# An antibody against a bacterial YCII-related protein

Let's begin with a glutamate. It sits on a helix of our target, a bacterial YCII-related domain-containing protein, and both chains of our starting antibody Fv reach for it. Every structure and binding change here comes from computation, and none has been observed in an experiment.

The target: MFVILLHYLKPIEEVERIVVPHRAYLDQLYKDGVLLASGPQIPRTGGVLLAKGMDKEVLWELLHKDPFYTEGIADYKLIEFDPIKYNAVLKDIL

The starting antibody: VH: EVQLQESGPSLVKPSQTLSLTCSVTGDSVTKNFWSWIRKFPGNKLEYMGYIFPEGKTFYHPSLKSRISITRDTSKNQYYLQLNSVTTEDTATYYCASILDEVWGAGTTVTVSS VL: DIVLTQSPATLSVTPGDSVSLSCRASQSVKFLLHWYQQKSHESPRLLIKYASTLESGIPSRFSGSGSGTDFTLSINSVETEDFGMYFCQQGNVRNKTFGGGTKLEIK

This is the structural model for those sequences.
Amino acid sequence: MFVILLHYLKPIEEVERIVVPHRAYLDQLYKDGVLLASGPQIPRTGGVLLAKGMDKEVLWELLHKDPFYTEGIADYKLIEFDPIKYNAVLKDIL
Amino acid sequence: EVQLQESGPSLVKPSQTLSLTCSVTGDSVTKNFWSWIRKFPGNKLEYMGYIFPEGKTFYHPSLKSRISITRDTSKNQYYLQLNSVTTEDTATYYCASILDEVWGAGTTVTVSS
Amino acid sequence: DIVLTQSPATLSVTPGDSVSLSCRASQSVKFLLHWYQQKSHESPRLLIKYASTLESGIPSRFSGSGSGTDFTLSINSVETEDFGMYFCQQGNVRNKTFGGGTKLEIK
Repeated sequence: MFVILLHYLKPIEEVERIVVPHRAYLDQLYKDGVLLASGPQIPRTGGVLLAKGMDKEVLWELLHKDPFYTEGIADYKLIEFDPIKYNAVLKDIL
Repeated sequence: EVQLQESGPSLVKPSQTLSLTCSVTGDSVTKNFWSWIRKFPGNKLEYMGYIFPEGKTFYHPSLKSRISITRDTSKNQYYLQLNSVTTEDTATYYCASILDEVWGAGTTVTVSS
Repeated sequence: DIVLTQSPATLSVTPGDSVSLSCRASQSVKFLLHWYQQKSHESPRLLIKYASTLESGIPSRFSGSGSGTDFTLSINSVETEDFGMYFCQQGNVRNKTFGGGTKLEIK
């Protein structure tokens, strides 16, 4: 399972310019079953994506198409973890 | 819109090096993953390898000793080089984008004396 | 290599029939299985990605199901334009592999 931390590299004005196409790309990843949840950090210095378990390098291939990546809006840190404990509602997606 | 076009020789002699070019339009060769795929007689497809946006490469383990994938950012092209070819390398060669799922038209290469 | 075994090798049908094509993986590929169509003298075309997600522009008569090692491509009411080769492809690892293909042909 992955936590993906986005850190904004650009001022909020540039983030807002690209956020609509960024969210449209995330909608495709939700439809594909890759993403489970996502949203801005609080305070809004970046974002967080939660993704299913998959090969880390394959996940990176997908993230290269994110407008926040292609426009240089955010830096990405991938944290892979083994979900050894989880709420039963997640059983079928782990 | 992304478009890919293969070019290169249609005939290569055994033991020589096969060299193919993929011309990319509508995207930058440095902003996507760019692959080479081949289809053998009998409809078997093989994923040969790909070049990363950063210039790193992945090669199929069976080809690793004789394959090279490179690029030229000024021409917006990427290349296949396959050394020491045999008749078993006779195939249709495709360039393709992994992330955009776009394929070139393919180029048929025959390896024969 | 992760081996993908497609069956049947050839499927002969009449337009209007509904069909299912099988792809089995030698080990789990989770949900990272994709389906391609290739007609004569054309490049492969992506139909289904991530086991079940229909690619944009592909007719809704195509659908995919399965996870882990067993996957199915279904075509409801085959049309004459659907005849050709069908390949599954796994992207669960960098060493991506294709299945041997299923030929869909007119009876």

That glutamate is Glu61. Antibody residues carry HC or LC, for heavy or light chain, and unmarked residues are the target's. Numbering runs sequentially along each chain.

## Step 1

We try leucine in place of HC Tyr50, LC Phe31 and LC Lys49, and histidine in place of LC Tyr50. In order, the originals hydrogen-bond to Glu61, cover Val34 and Lys52, pair with Asp32, and contact Asp32, Val34 and Leu62.

The combination deserves a look because it severely impairs predicted binding. No reliable pose emerges; perhaps too many contacts go at once.

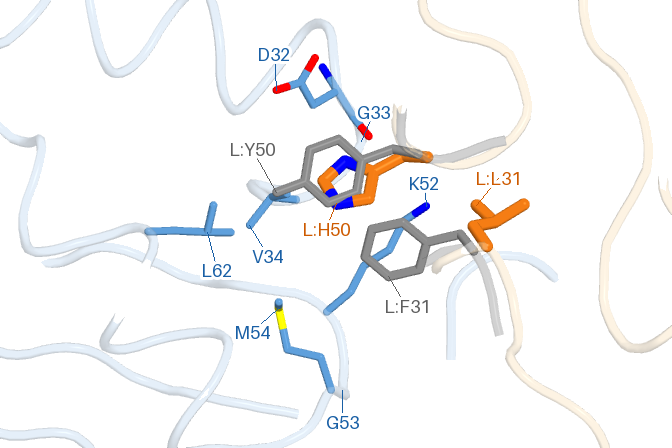
LC His50 and Leu31 overlaid on the earlier pose near Asp32 and Val34, with old side chains gray, new ones orange and target residues blue. Each close-up shows one of several predicted models, with close polar atoms joined by dashes; the text counts only contacts that most of the models share.

## Step 2

Next come tyrosine in place of HC Asp100 and asparagine in place of LC Lys96, removing salt bridges to Lys65 and Glu61 respectively.

Predicted binding is far worse than the running best's. The pose is uncertain, but these charge pairs plausibly help anchor the helix.

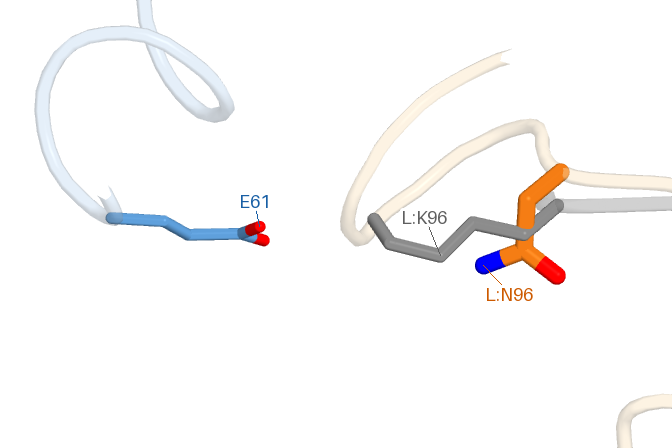
LC Asn96 overlaid on the earlier pose beside Glu61.

## Step 3

We put phenylalanine in place of HC Glu54, which grazes His64, and valine in place of LC Thr53, which hydrogen-bonds to Lys31's backbone.

The prediction flags a possible affinity loss. Valine cannot make that bond, though without a dependable pose the cause stays open.

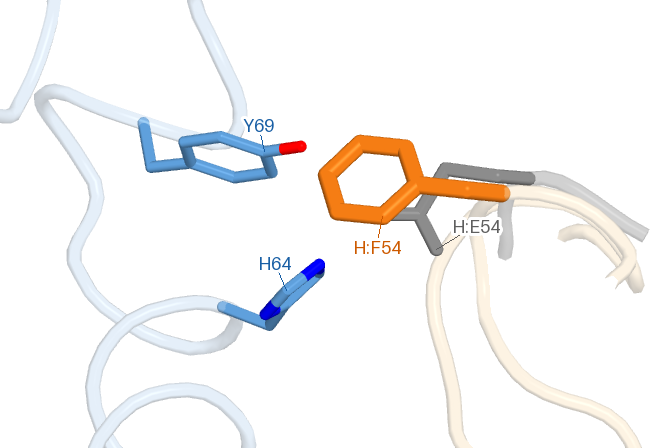
HC Phe54 overlaid on the earlier pose near His64 and Tyr69.

## Step 4

Now arginine goes in place of both HC Glu54, near His64, and LC Tyr50, against Asp32, Val34 and Leu62.

What merits attention is weaker predicted binding. The complex cannot be placed confidently, but arginine may suit that partly hydrophobic patch poorly.

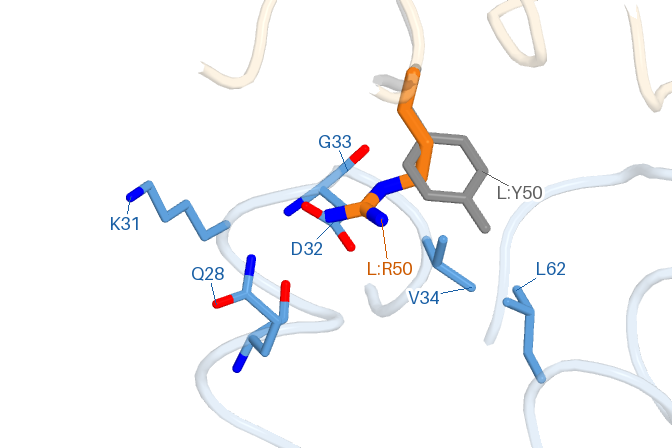
LC Arg50 overlaid on the earlier pose near Asp32, Val34 and Leu62.

## Step 5

Take threonine in place of HC Phe33 and HC Asp100, aspartate in place of LC Lys30, and leucine in place of LC Tyr50. Respectively, these touch Glu61 and His64, pair with Lys65, skim Gly53 and Met54, and cover the Asp32 patch.

Modelled binding falls below the running best. Two rings and a salt bridge are gone, and no trustworthy pose separates their effects.

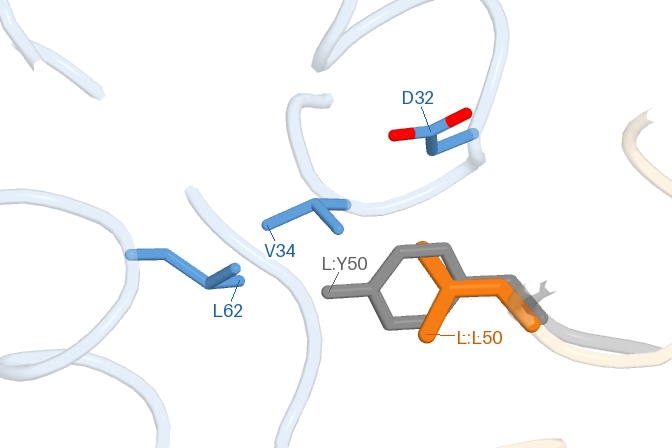
LC Leu50 overlaid on the earlier pose near Asp32, Val34 and Leu62.

## Step 6

We try alanine in place of LC Phe31 and LC Gly91, threonine in place of LC Val93, and asparagine in place of LC Arg94. The phenylalanine lies against Val34 and Lys52, the next two brush Val58, and the arginine pairs with Glu57.

The flag is a possible gain in predicted affinity, and this becomes the running best. LC Ala31 bonds backbone to backbone with Asp32, while LC Asn94 hydrogen-bonds to Asp55 and Glu57. Shorter side chains may let both loops settle closer, though no swap is isolated.

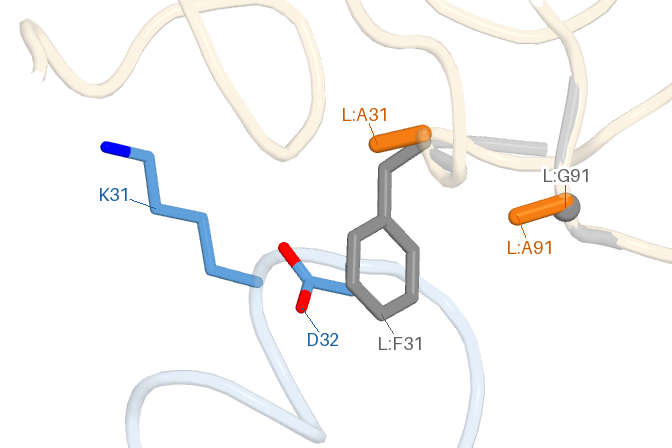
LC Ala31 and Ala91, with Lys31 and Asp32 drawn and the old binder overlaid on the new pose.

## Step 7

Here we have aspartate in place of HC Pro53, which rests on His64, and histidine in place of LC Tyr50, now touching Asp32 and Leu62 and bonding to Lys65.

The pair is worth a look because it improves predicted binding, and we keep both. LC His50 hydrogen-bonds to Asp32 and meets Gln28, while HC Asp53 only grazes His64. Elsewhere, HC Glu101 pairs with Lys65 and HC Phe33 reaches Trp60. Histidine also appears in step 1, so any benefit probably depends on its neighbors.

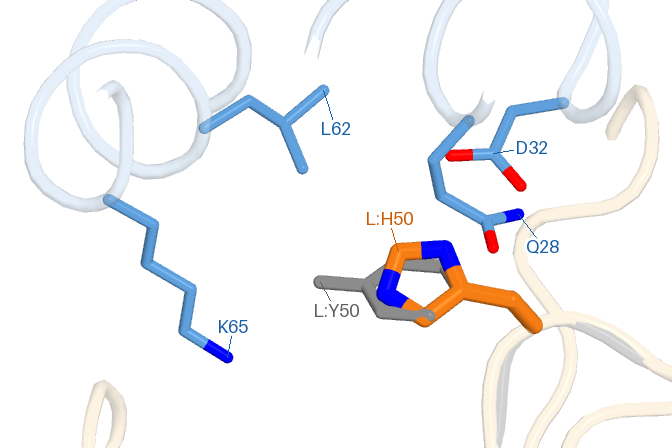
Histidine in place of LC Tyr50 among Gln28, Asp32, Leu62 and Lys65.

## Step 8

We put valine in place of HC Ile98, which touches Glu61, and leucine in place of LC Lys30, now contacting Lys52 and bonding to Gly53's backbone.

Computed binding is on par with the running best, which stays. The valine holds the Glu61 contact and the leucine finds Val34, apparently an even trade.

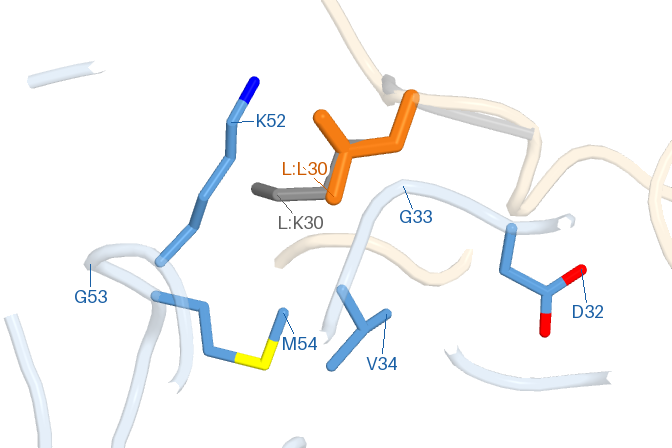
LC Leu30 near Val34, Lys52 and Gly53.

## Step 9

Consider tyrosine in place of HC Phe33, which spans Trp60, Glu61 and His64, and aspartate in place of HC Ile98, beside Glu61.

The model flags a possible affinity loss. The tyrosine bonds to His64 but leaves Trp60, and the aspartate brings negative charge close to Glu61. Either could hurt.

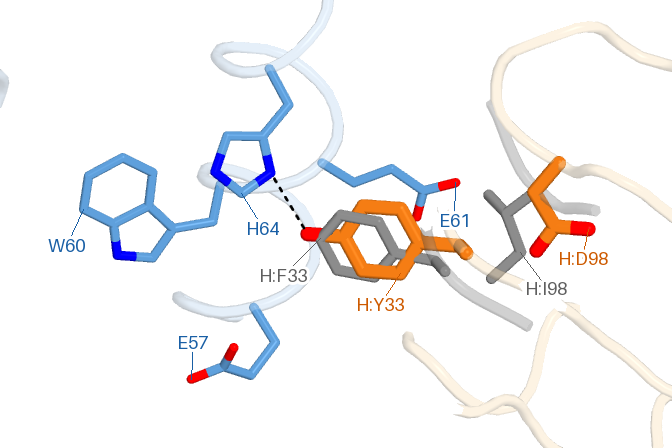
HC Tyr33 and Asp98 near Trp60, Glu61 and His64.

## Step 10

Now we try leucine in place of HC Ile98, against Glu61, and arginine in place of LC Lys30, by Lys52 and Gly53.

The point of interest is that predicted binding hardly moves, so neither is kept. The Glu61 contact and Gly53 bond both survive, as seems reasonable for conservative swaps.

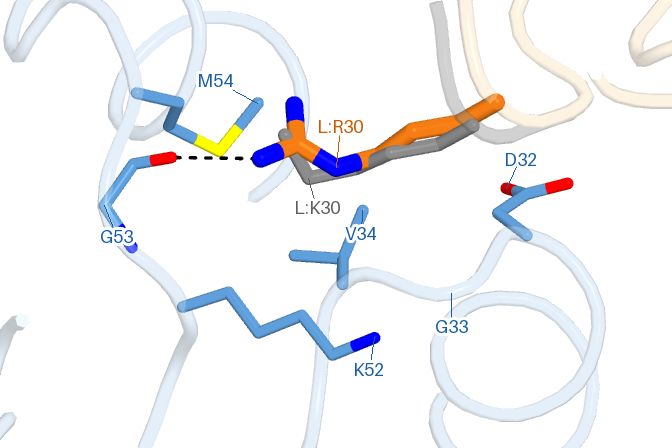
LC Arg30 near Gly33, Lys52 and Gly53.

## Step 11

We put tyrosine in place of HC Phe52, phenylalanine in place of LC Ala31 and LC Asn92, and lysine in place of LC Asn94. In order, the originals touch Glu57, bond to Asp32, skim Met54 and Val58, and bond to Asp55 and Glu57.

Expected binding is far below the running best's. The tyrosine gains a bond to Glu57, but the hydrogen bonds from LC positions 31 and 94 vanish, as does the Lys65 salt bridge. Added bulk may undo the close fit.

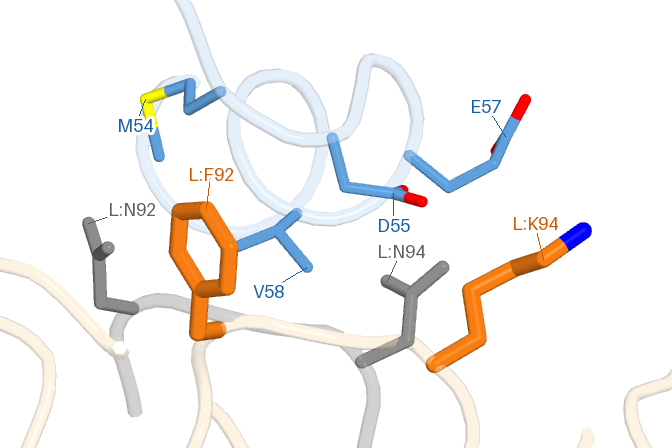
LC Lys94 and Phe92 near Met54, Asp55, Glu57 and Val58.

## Step 12

Next is tyrosine in place of HC Ile98, at Glu61, with arginine in place of LC Ala31, at Asp32.

The prediction flags a possible large affinity loss and offers no convincing pose. Both swaps add bulk at existing contacts, so crowding is my guess.

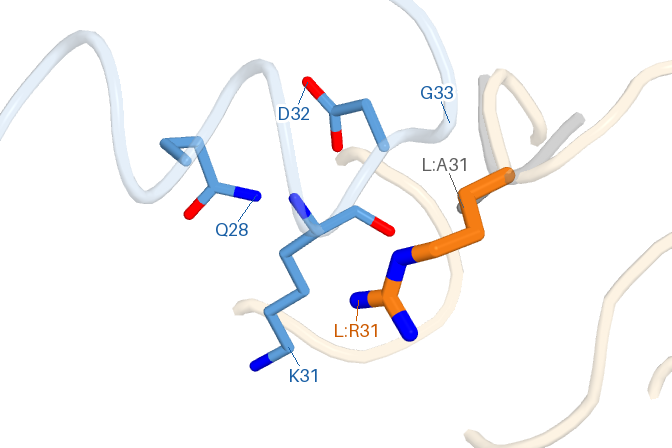
LC Arg31 overlaid on the earlier pose near Lys31 and Asp32.

## Step 13

Tyrosine goes in place of both HC Phe33, over Trp60, Glu61 and His64, and LC His50, against Gln28 and Asp32.

This one is instructive because predicted binding weakens. HC Tyr33 gains hydrogen bonds but again loses Trp60, and LC Tyr50 bonds to Lys65 instead of Asp32. The new bonds apparently fail to compensate.

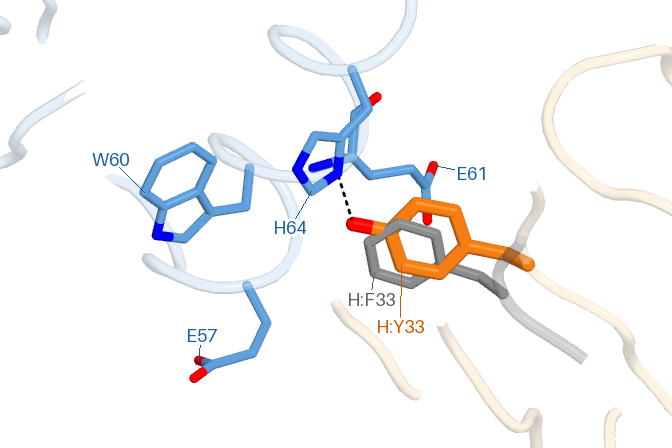
HC Tyr33 near Trp60, Glu61 and His64.

## Step 14

We try leucine in place of HC Phe33, on that same patch, and glutamate in place of HC Asp53, which grazes His64.

Modelled binding is worse than the running best's. The glutamate bonds to His64 and Tyr69, but the leucine misses Trp60, hinting again that this contact matters.

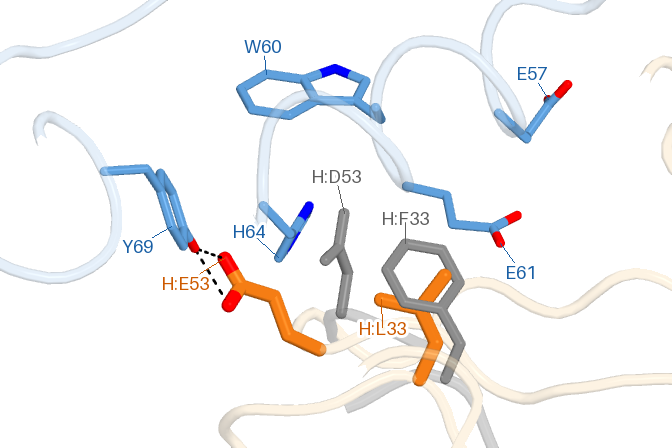
HC Leu33 and Glu53 near Trp60, His64 and Tyr69.

## Step 15

Take glycine in place of LC Leu32, which touches Asp32 and Leu62, and arginine in place of LC Lys96, Glu61's partner.

The flag is a possible steep drop in predicted affinity, with the pose unresolved. Glycine may leave a hole, or arginine may fit badly despite keeping the charge.

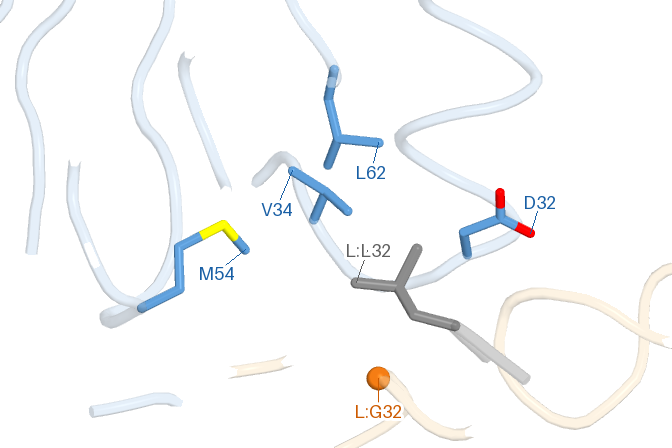
LC Gly32 overlaid on the earlier pose near Asp32 and Leu62.

## Step 16

We put leucine in place of HC Asp53, threonine in place of HC Ile98, glutamate in place of HC Leu99, and arginine in place of LC Lys30. Respectively, these graze His64, touch Glu61, cover Glu61, His64 and Lys65, and bond to Gly53.

The set is worth examining because predicted binding stays level; the running best stands. HC Glu99 brings like charge near Glu61, perhaps offset by HC Thr98 bonding to that residue. HC Asp100 takes over the Lys65 salt bridge.

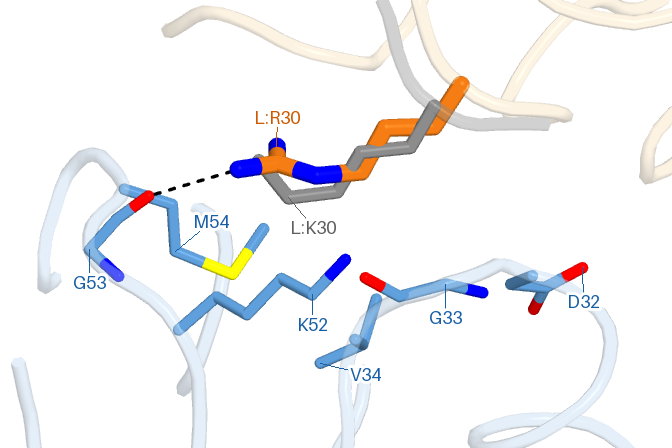
LC Arg30 near Lys52, Gly53 and Met54.

## Step 17

Here we have valine in place of HC Ile98, against Glu61, and phenylalanine in place of LC Ala91, which brushes Val58.

Predicted binding is better than the running best's, and we keep both. The valine still touches Glu61, the ring lightly meets Val58 and Leu62, and HC Phe52 and HC Asp53 now rest on Trp60. Valine brings no net gain in step 8, which points to the phenylalanine, but its faint contacts explain little.

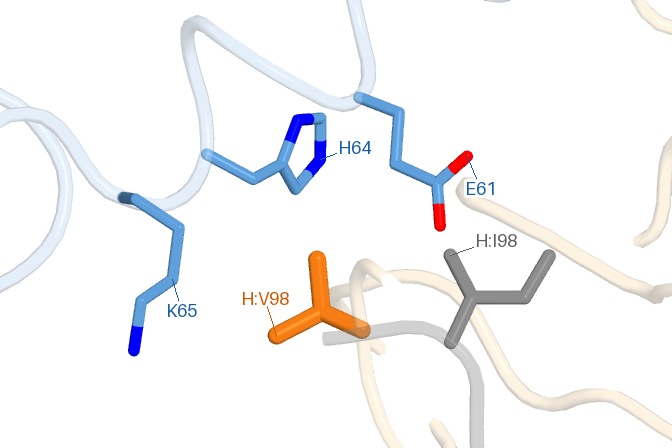
HC Val98 near Glu61, His64 and Lys65.

## What this target wants

Our best design combines steps 6, 7 and 17, and is predicted to bind far better than the start, with a confidently modelled interface.

Its sequence: VH: EVQLQESGPSLVKPSQTLSLTCSVTGDSVTKNFWSWIRKFPGNKLEYMGYIFDEGKTFYHPSLKSRISITRDTSKNQYYLQLNSVTTEDTATYYCASVLDEVWGAGTTVTVSS VL: DIVLTQSPATLSVTPGDSVSLSCRASQSVKALLHWYQQKSHESPRLLIKHASTLESGIPSRFSGSGSGTDFTLSINSVETEDFGMYFCQQFNTNNKTFGGGTKLEIK

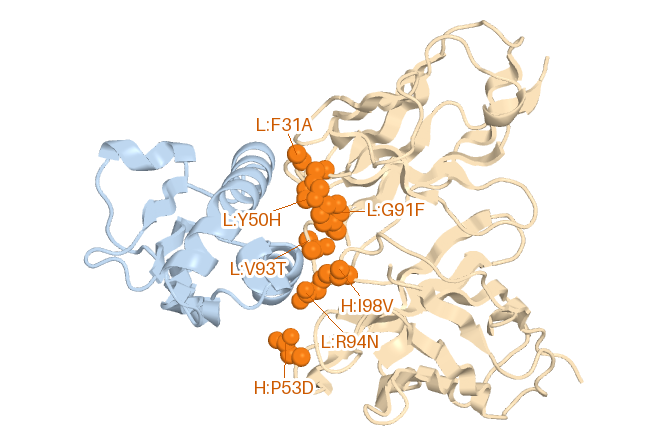
The final complex, target pale blue and binder pale orange, with side chains changed from the start as orange spheres.

Along the helix carrying Glu61, the predictions favor opposite charges: LC Lys96 for Glu61 and an HC acid, here Glu101, for Lys65. They favor HC Phe33 across Trp60 and His64, with a modest uncharged side chain at HC position 98.

Around Asp32, they favor small LC Ala31, hydrophobic LC Leu32 and hydrogen-bonding LC His50. LC Asn94 suits Asp55 and Glu57, and there seems to be room for a ring at LC position 91.

They disfavor designs that add bulk at LC position 31, strip LC Leu32, replace HC Phe33 or LC Lys96, or put aspartate or tyrosine at HC position 98. Since the swaps always come in groups, each preference remains an inference.